Engineer: The target is profilin, with this sequence: MAEGVRNAAPLSITPARLVMDGEEWVPATWADSLANALREKQRSQQSHSHQFAAIHDLWANLPLRHANAPYAASAEAFRKHGLIATGHCDVETIAFESKEQACAAAPFIAKLARKAEGYALVVVRDALVVCSTPHSQSYKAMGKERFHQSKADVLGWGEEMLGVK

The starting design is a 67-residue minibinder: SSKEIIELLREMYDFLVNEAGMSPRKAAEMLISVLEKVGIPFEIIEDTDDVMVIEFPDGGRLPLPTN

How does it sit on the target?

Analyst: All the structures and binding outcomes here are computed, and none is measured. The binder uses two helices. On the first, Leu8, Leu9, Glu11, Met12 and Phe15 cover a helical stretch of profilin that includes Ala104, Phe108, Lys111 and Leu112, while binder Glu4 pairs with target Lys115. On the second, Lys26, Met30, Val34, Lys37 and Val38 reach profilin's strand at Glu92 to Ile94, its loop at Phe96 and Glu97, and its helical Ile109 and Ala113. Ile40, in the binder loop that follows, rests on target Leu112 and Ala116.

Engineer: That is our baseline, and any variant that improves on it takes its place. The first trial changes binder Glu4 to Trp, in the first helix.

Analyst: Predicted affinity falls. Tryptophan still lies against target Lys115, but it cannot form the glutamate's salt bridge. Binder Leu8 gains a contact with target Phe108, which apparently does not make up for the lost charge pair.

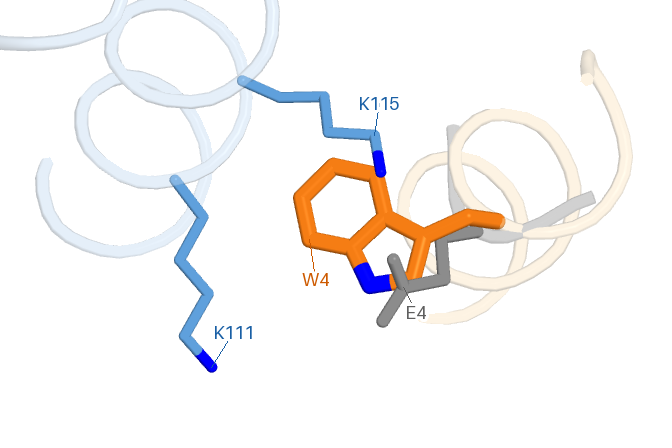
Glu4 to Trp beside target Lys111 and Lys115, with the old side chain gray, the new one orange and target residues blue. Each close-up shows one of several predicted models, with close polar atoms joined by dashes; only those that persist from model to model count as bonds in the text.

Engineer: What about Lys26 to Asp together with Lys37 to Asp, both in the second helix?

Analyst: Computed binding goes down sharply, and the binder has no reliable placement. Its Lys26 and Lys37 form salt bridges with target Glu97 and Glu92, respectively. Aspartates would put negative charge beside both glutamates, so repulsion is plausible, though this trial cannot divide the blame.

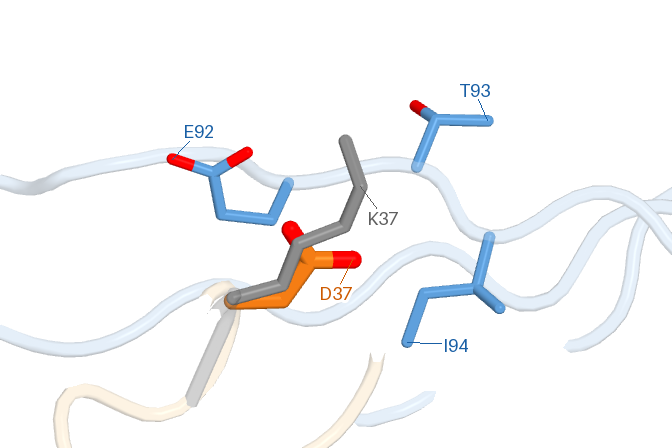
Lys37 to Asp, laid onto the baseline pose near target Glu92, Thr93 and Ile94.

Engineer: And Ile5 to Val, in the first helix?

Analyst: The mutation is predicted to be harmless, with no gain either, so Ile5 stays. Isoleucine only grazes target Leu112, and valine grazes Leu112 and Lys115. So marginal a contact probably has little to lose from a shorter side chain.

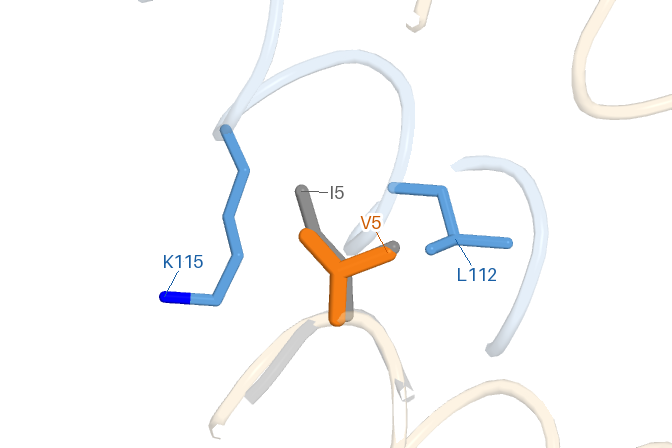
Ile5 to Val near target Leu112 and Lys115.

Engineer: What does Lys37 to Asp do alone?

Analyst: Predicted binding is far weaker, with no dependable pose. The baseline lysine lies against target Glu92 and Ile94, pairs with the Glu92 charge and hydrogen-bonds to the backbone of Thr93. Aspartate seems too short and oppositely charged for that role, and it causes a large loss without any change at binder Lys26.

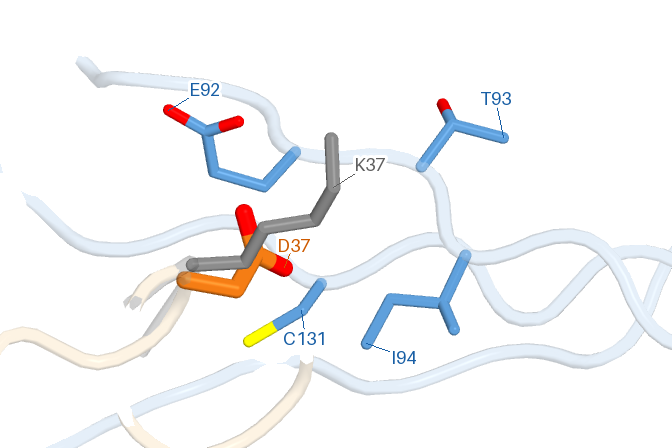
Lys37 to Asp with target Glu92, Thr93, Ile94 and Cys131.

Engineer: Next comes Ala20 to Asp, at the end of the first helix, with Lys37 to Tyr.

Analyst: The pair is far inferior by the score, and its placement is uncertain. Binder Ala20 only brushes target Gln101 in the baseline. Tyrosine cannot supply the positive charge facing target Glu92, which is a likely cause, but the new aspartate may contribute too.

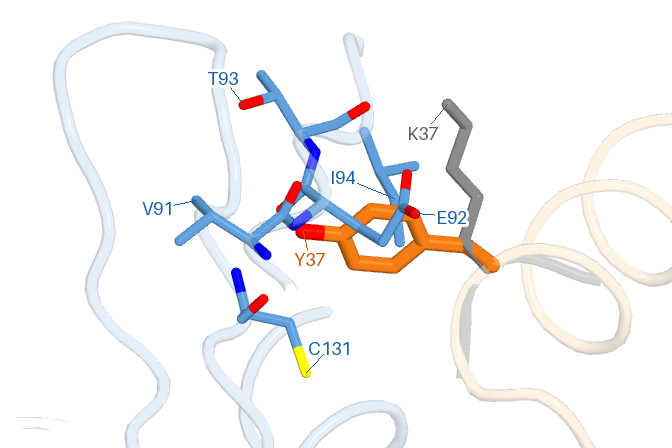
Lys37 to Tyr, overlaid on the baseline pose near target Glu92, Thr93 and Ile94.

Engineer: How does Ile32 to Ala fare, in the second helix?

Analyst: Predicted affinity rises, and this becomes the baseline. Neither side chain keeps a steady contact with profilin, so the contacts do not explain the gain. Alanine generally favors helices more than isoleucine does, which might help indirectly.

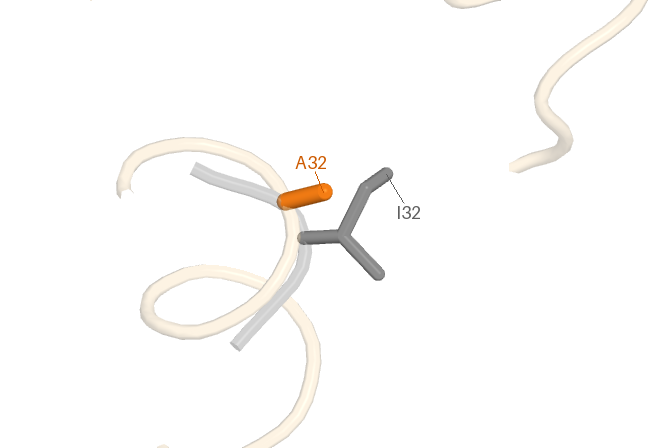
Ile32 to Ala, with no target residue close enough to draw.

Engineer: With Ala32 in place, the next trial is Leu8 to Phe, in the first helix.

Analyst: That is predicted to be very harmful. In this baseline, the leucine fits against target Lys111, Leu112 and Lys115, whereas the variant finds no convincing pose. Both side chains are hydrophobic, so the trouble is probably shape: a larger, rigid ring may not fit against the target helix.

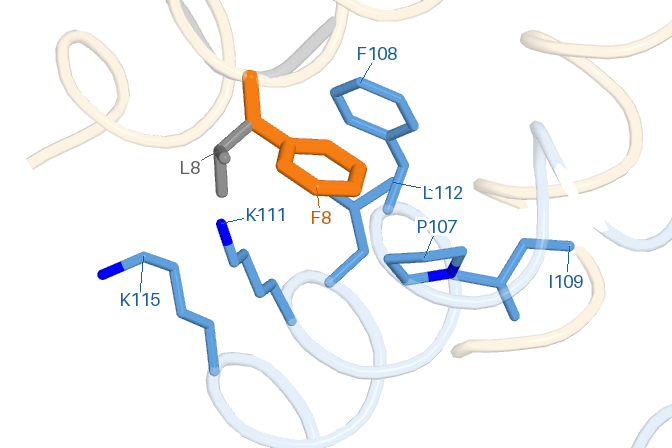
Leu8 to Phe, laid onto the baseline pose among target Phe108, Lys111, Leu112 and Lys115.

Engineer: What happens with Gly39 to Phe, in the loop after the second helix?

Analyst: Computed binding goes down. Glycine has no lasting contact with the target, while phenylalanine reaches profilin's Asp90. A nonpolar ring is a poor partner for a carboxylate, and the loop may also need glycine's backbone freedom. An added contact is not necessarily a favorable one.

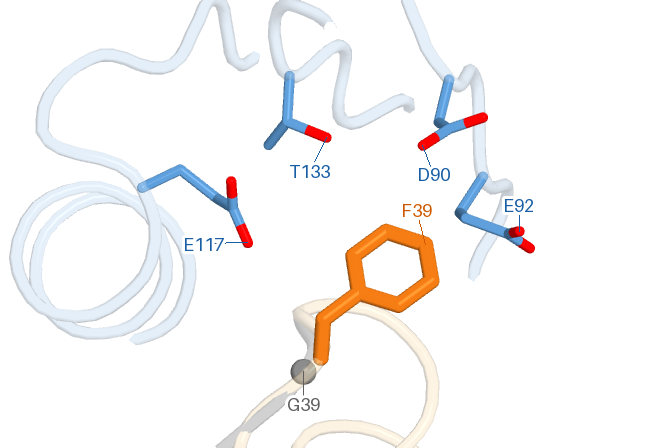
Gly39 to Phe with target Asp90, Glu92, Glu117 and Thr133.

Engineer: And Glu19 to Asn, late in the first helix?

Analyst: This variant is superior by the score, so Asn19 joins Ala32 in the baseline. Neither residue at position 19 touches profilin consistently, but nearby binder Leu16 now settles against target Ala105. The benefit may come from a small shift in how the helix sits.

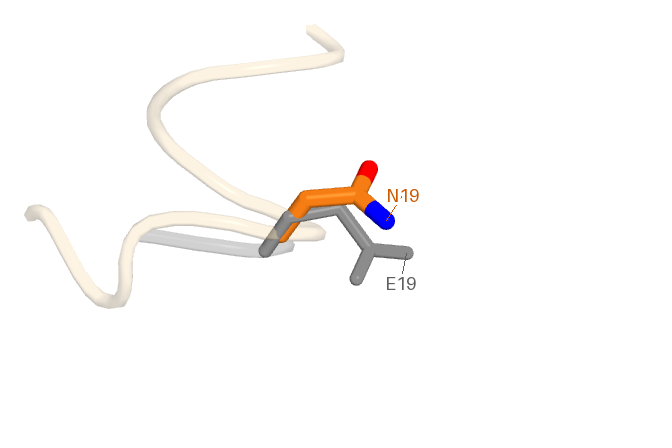
Glu19 to Asn, with no target residue near enough to show.

Engineer: Back in the second helix, what about Val34 to Arg?

Analyst: Predicted affinity falls steeply, and no trustworthy pose emerges. The valine sits against target Ile94 and Ile109, a hydrophobic patch spanning strand and helix. Arginine would probably crowd that patch and bury a charge there.

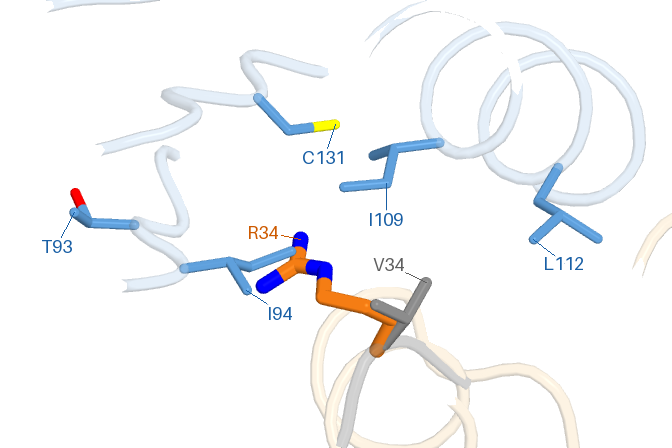
Val34 to Arg, overlaid on the baseline pose near target Ile94, Ile109 and Leu112.

Engineer: How does Lys37 to Asn compare with the baseline?

Analyst: Its predicted binding is weaker. Asparagine still touches target Glu92 and Ile94, but the salt bridge and the hydrogen bond to the Thr93 backbone are gone. Binder Leu8 also loses target Lys115. The loss is milder than with aspartate, as would be expected if a neutral residue gives up the attraction without adding repulsion.

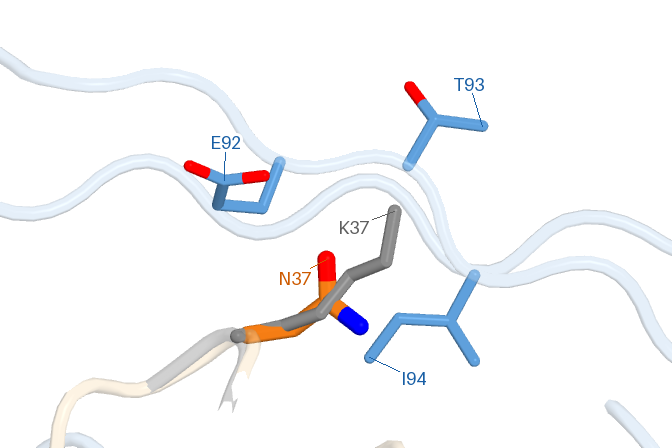
Lys37 to Asn beside target Glu92, Thr93 and Ile94.

Engineer: Now take Met12 to Val, midway along the first helix.

Analyst: Computed binding goes down a long way, and the binder cannot be placed with confidence. Methionine's long, flexible side chain reaches target Ala105 and Phe108. Valine likely falls short of them, and its branching near the backbone is less suited to a helix.

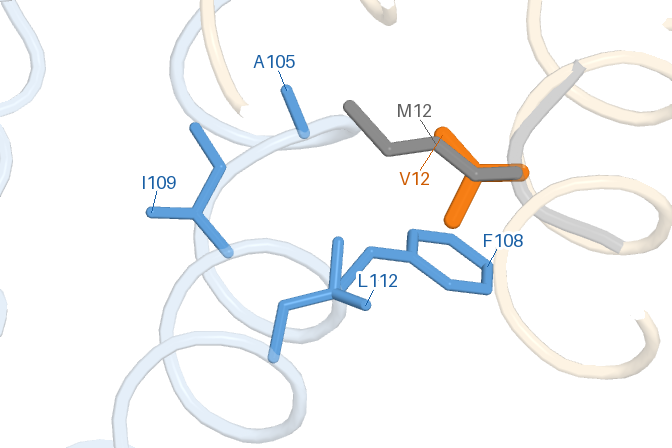
Met12 to Val, laid onto the baseline pose with target Ala105, Phe108, Ile109 and Leu112.

Engineer: What about Gly21 to Gln, in the loop between the helices?

Analyst: Predicted affinity is essentially unchanged, and the baseline keeps its glycine. Either residue only skims target Gln101, so the added side chain seems to find nothing useful to do.

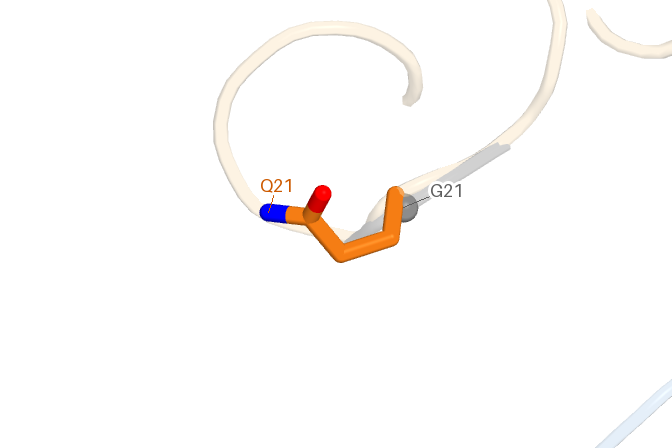
Gly21 to Gln, with no target residue within drawing distance.

Engineer: The next trial combines Phe15 to Thr, in the first helix, with Lys37 to Arg.

Analyst: Together they are predicted to be helpful, and both enter the baseline. Threonine keeps the phenylalanine's contact with target Phe108 but gives up Ala104. Arginine keeps the packing against target Glu92 and Ile94 and the salt bridge, though not the bond to the Thr93 backbone. Elsewhere, binder Ala20 gains a backbone hydrogen bond to target Gln101, and binder Val34 loses target Ile94. The retained positive charge probably explains why arginine is tolerated, but neither mutation can be credited alone.

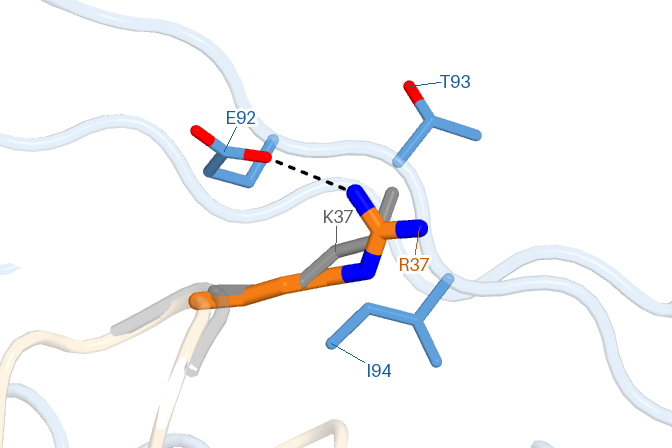
Lys37 to Arg beside target Glu92, Thr93 and Ile94.

Engineer: From that baseline, what does Leu16 to Pro do in the first helix?

Analyst: Predicted binding is much weaker, with no settled pose. The leucine now makes only light contact with target Gln101, Ala104 and Ala105, so lost packing is unlikely to be the whole reason. Proline lacks the backbone hydrogen that a helix uses for bonding, and it probably distorts this one.

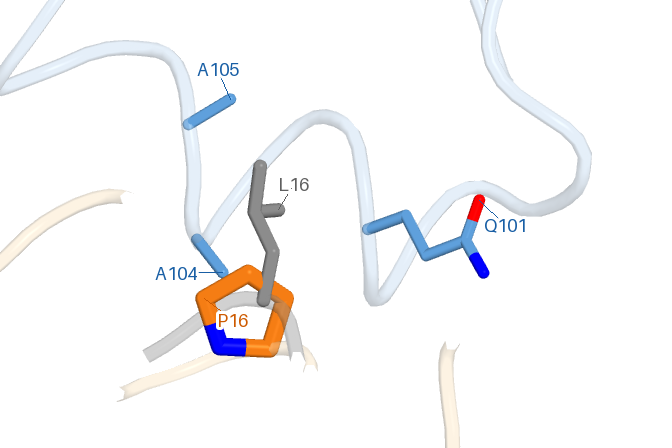
Leu16 to Pro, overlaid on the baseline pose near target Gln101, Ala104 and Ala105.

Engineer: And Met30 to Val with Val38 to Ala, both in the second helix?

Analyst: By the score, that variant is far inferior. Binder Met30 spans target Ile94 and Phe96, while valine reaches only Phe96. Binder Val38 rests on target Ala113, while alanine merely brushes Ala116 and Glu117. In the binder's first helix, Ile5 gains target Lys115, and Leu8 trades Lys115 for Phe108. The hydrogen bond to target Gln101 and the salt bridge to Glu97 both disappear. Shrinking both side chains seems to unseat the binder, though their separate effects are unknown.

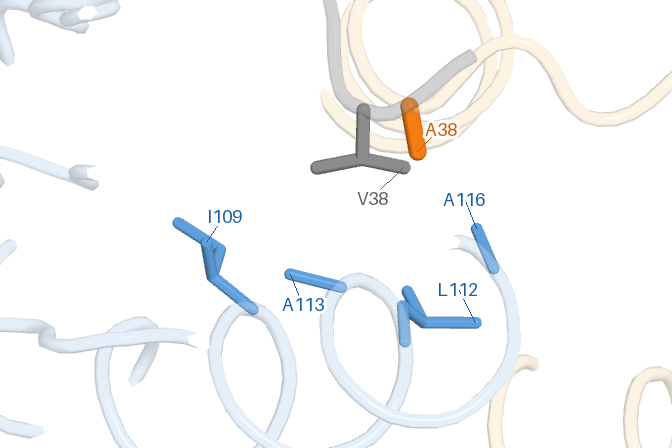
Val38 to Ala with target Ile109, Leu112, Ala113 and Ala116.

Engineer: What about Met22 to Phe, in the loop between the helices?

Analyst: It is predicted to be strongly harmful. Both side chains lie against target Phe96 and Gln101, but with the ring present, binder Met12 loses its packing against target Ala105, and binder Ala20 against Gln101. The stiffer, bulkier residue may push the first helix out of position.

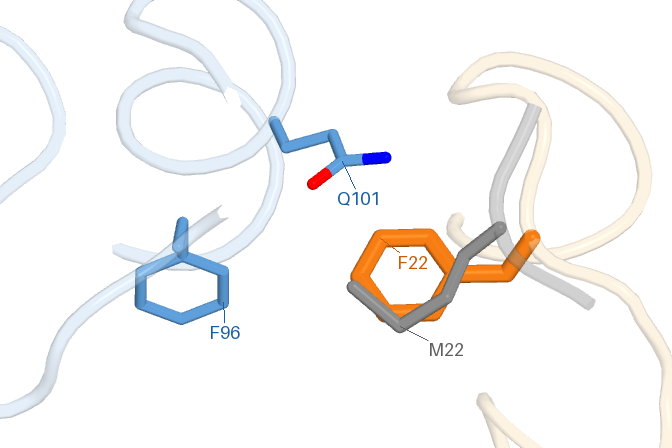
Met22 to Phe beside target Phe96 and Gln101.

Engineer: Which design is best overall?

Analyst: It is the one carrying Phe15 to Thr, Glu19 to Asn, Ile32 to Ala and Lys37 to Arg. Its predicted binding is far stronger than the starting design's, and its interface is modelled with confidence. Its sequence is: SSKEIIELLREMYDTLVNNAGMSPRKAAEMLASVLERVGIPFEIIEDTDDVMVIEFPDGGRLPLPTN

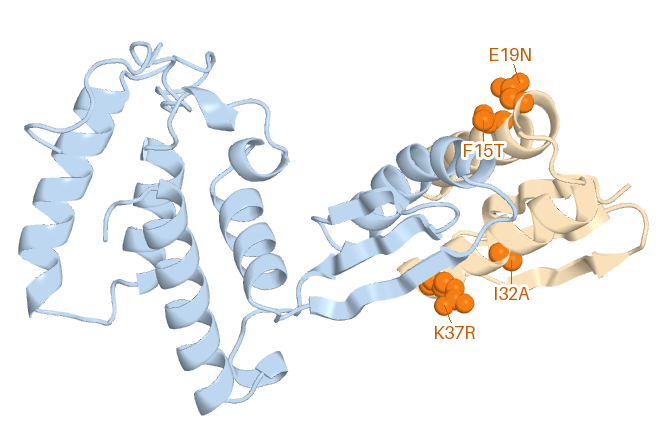
The final complex, with profilin pale blue, the binder pale orange and the side chains that differ from the start as orange spheres.

Engineer: So what does this target want from a binder?

Analyst: The predictions favor a closely fitted hydrophobic center bordered by complementary charges. Binder Leu8, Leu9, Met12, Val34, Val38 and Ile40 cover profilin's helix around Phe108, Ile109 and Leu112, while the flexible binder Met22 and Met30 meet target Phe96. At the border, the favored arrangement has lysine or arginine at binder position 37 facing target Glu92, and an acid at position 4 facing target Lys115. Binder Lys26 pairs with target Glu97, although no trial tests it alone.

The predictions also favor alanine at binder position 32 and asparagine at 19, both away from direct contact, and threonine at 15 in company with Arg37. They argue against removing or reversing the paired charges, putting arginine at 34, placing aromatic rings at 8, 22 or 39, shortening the side chain at 12 or those at 30 and 38 together, and introducing proline into the first helix.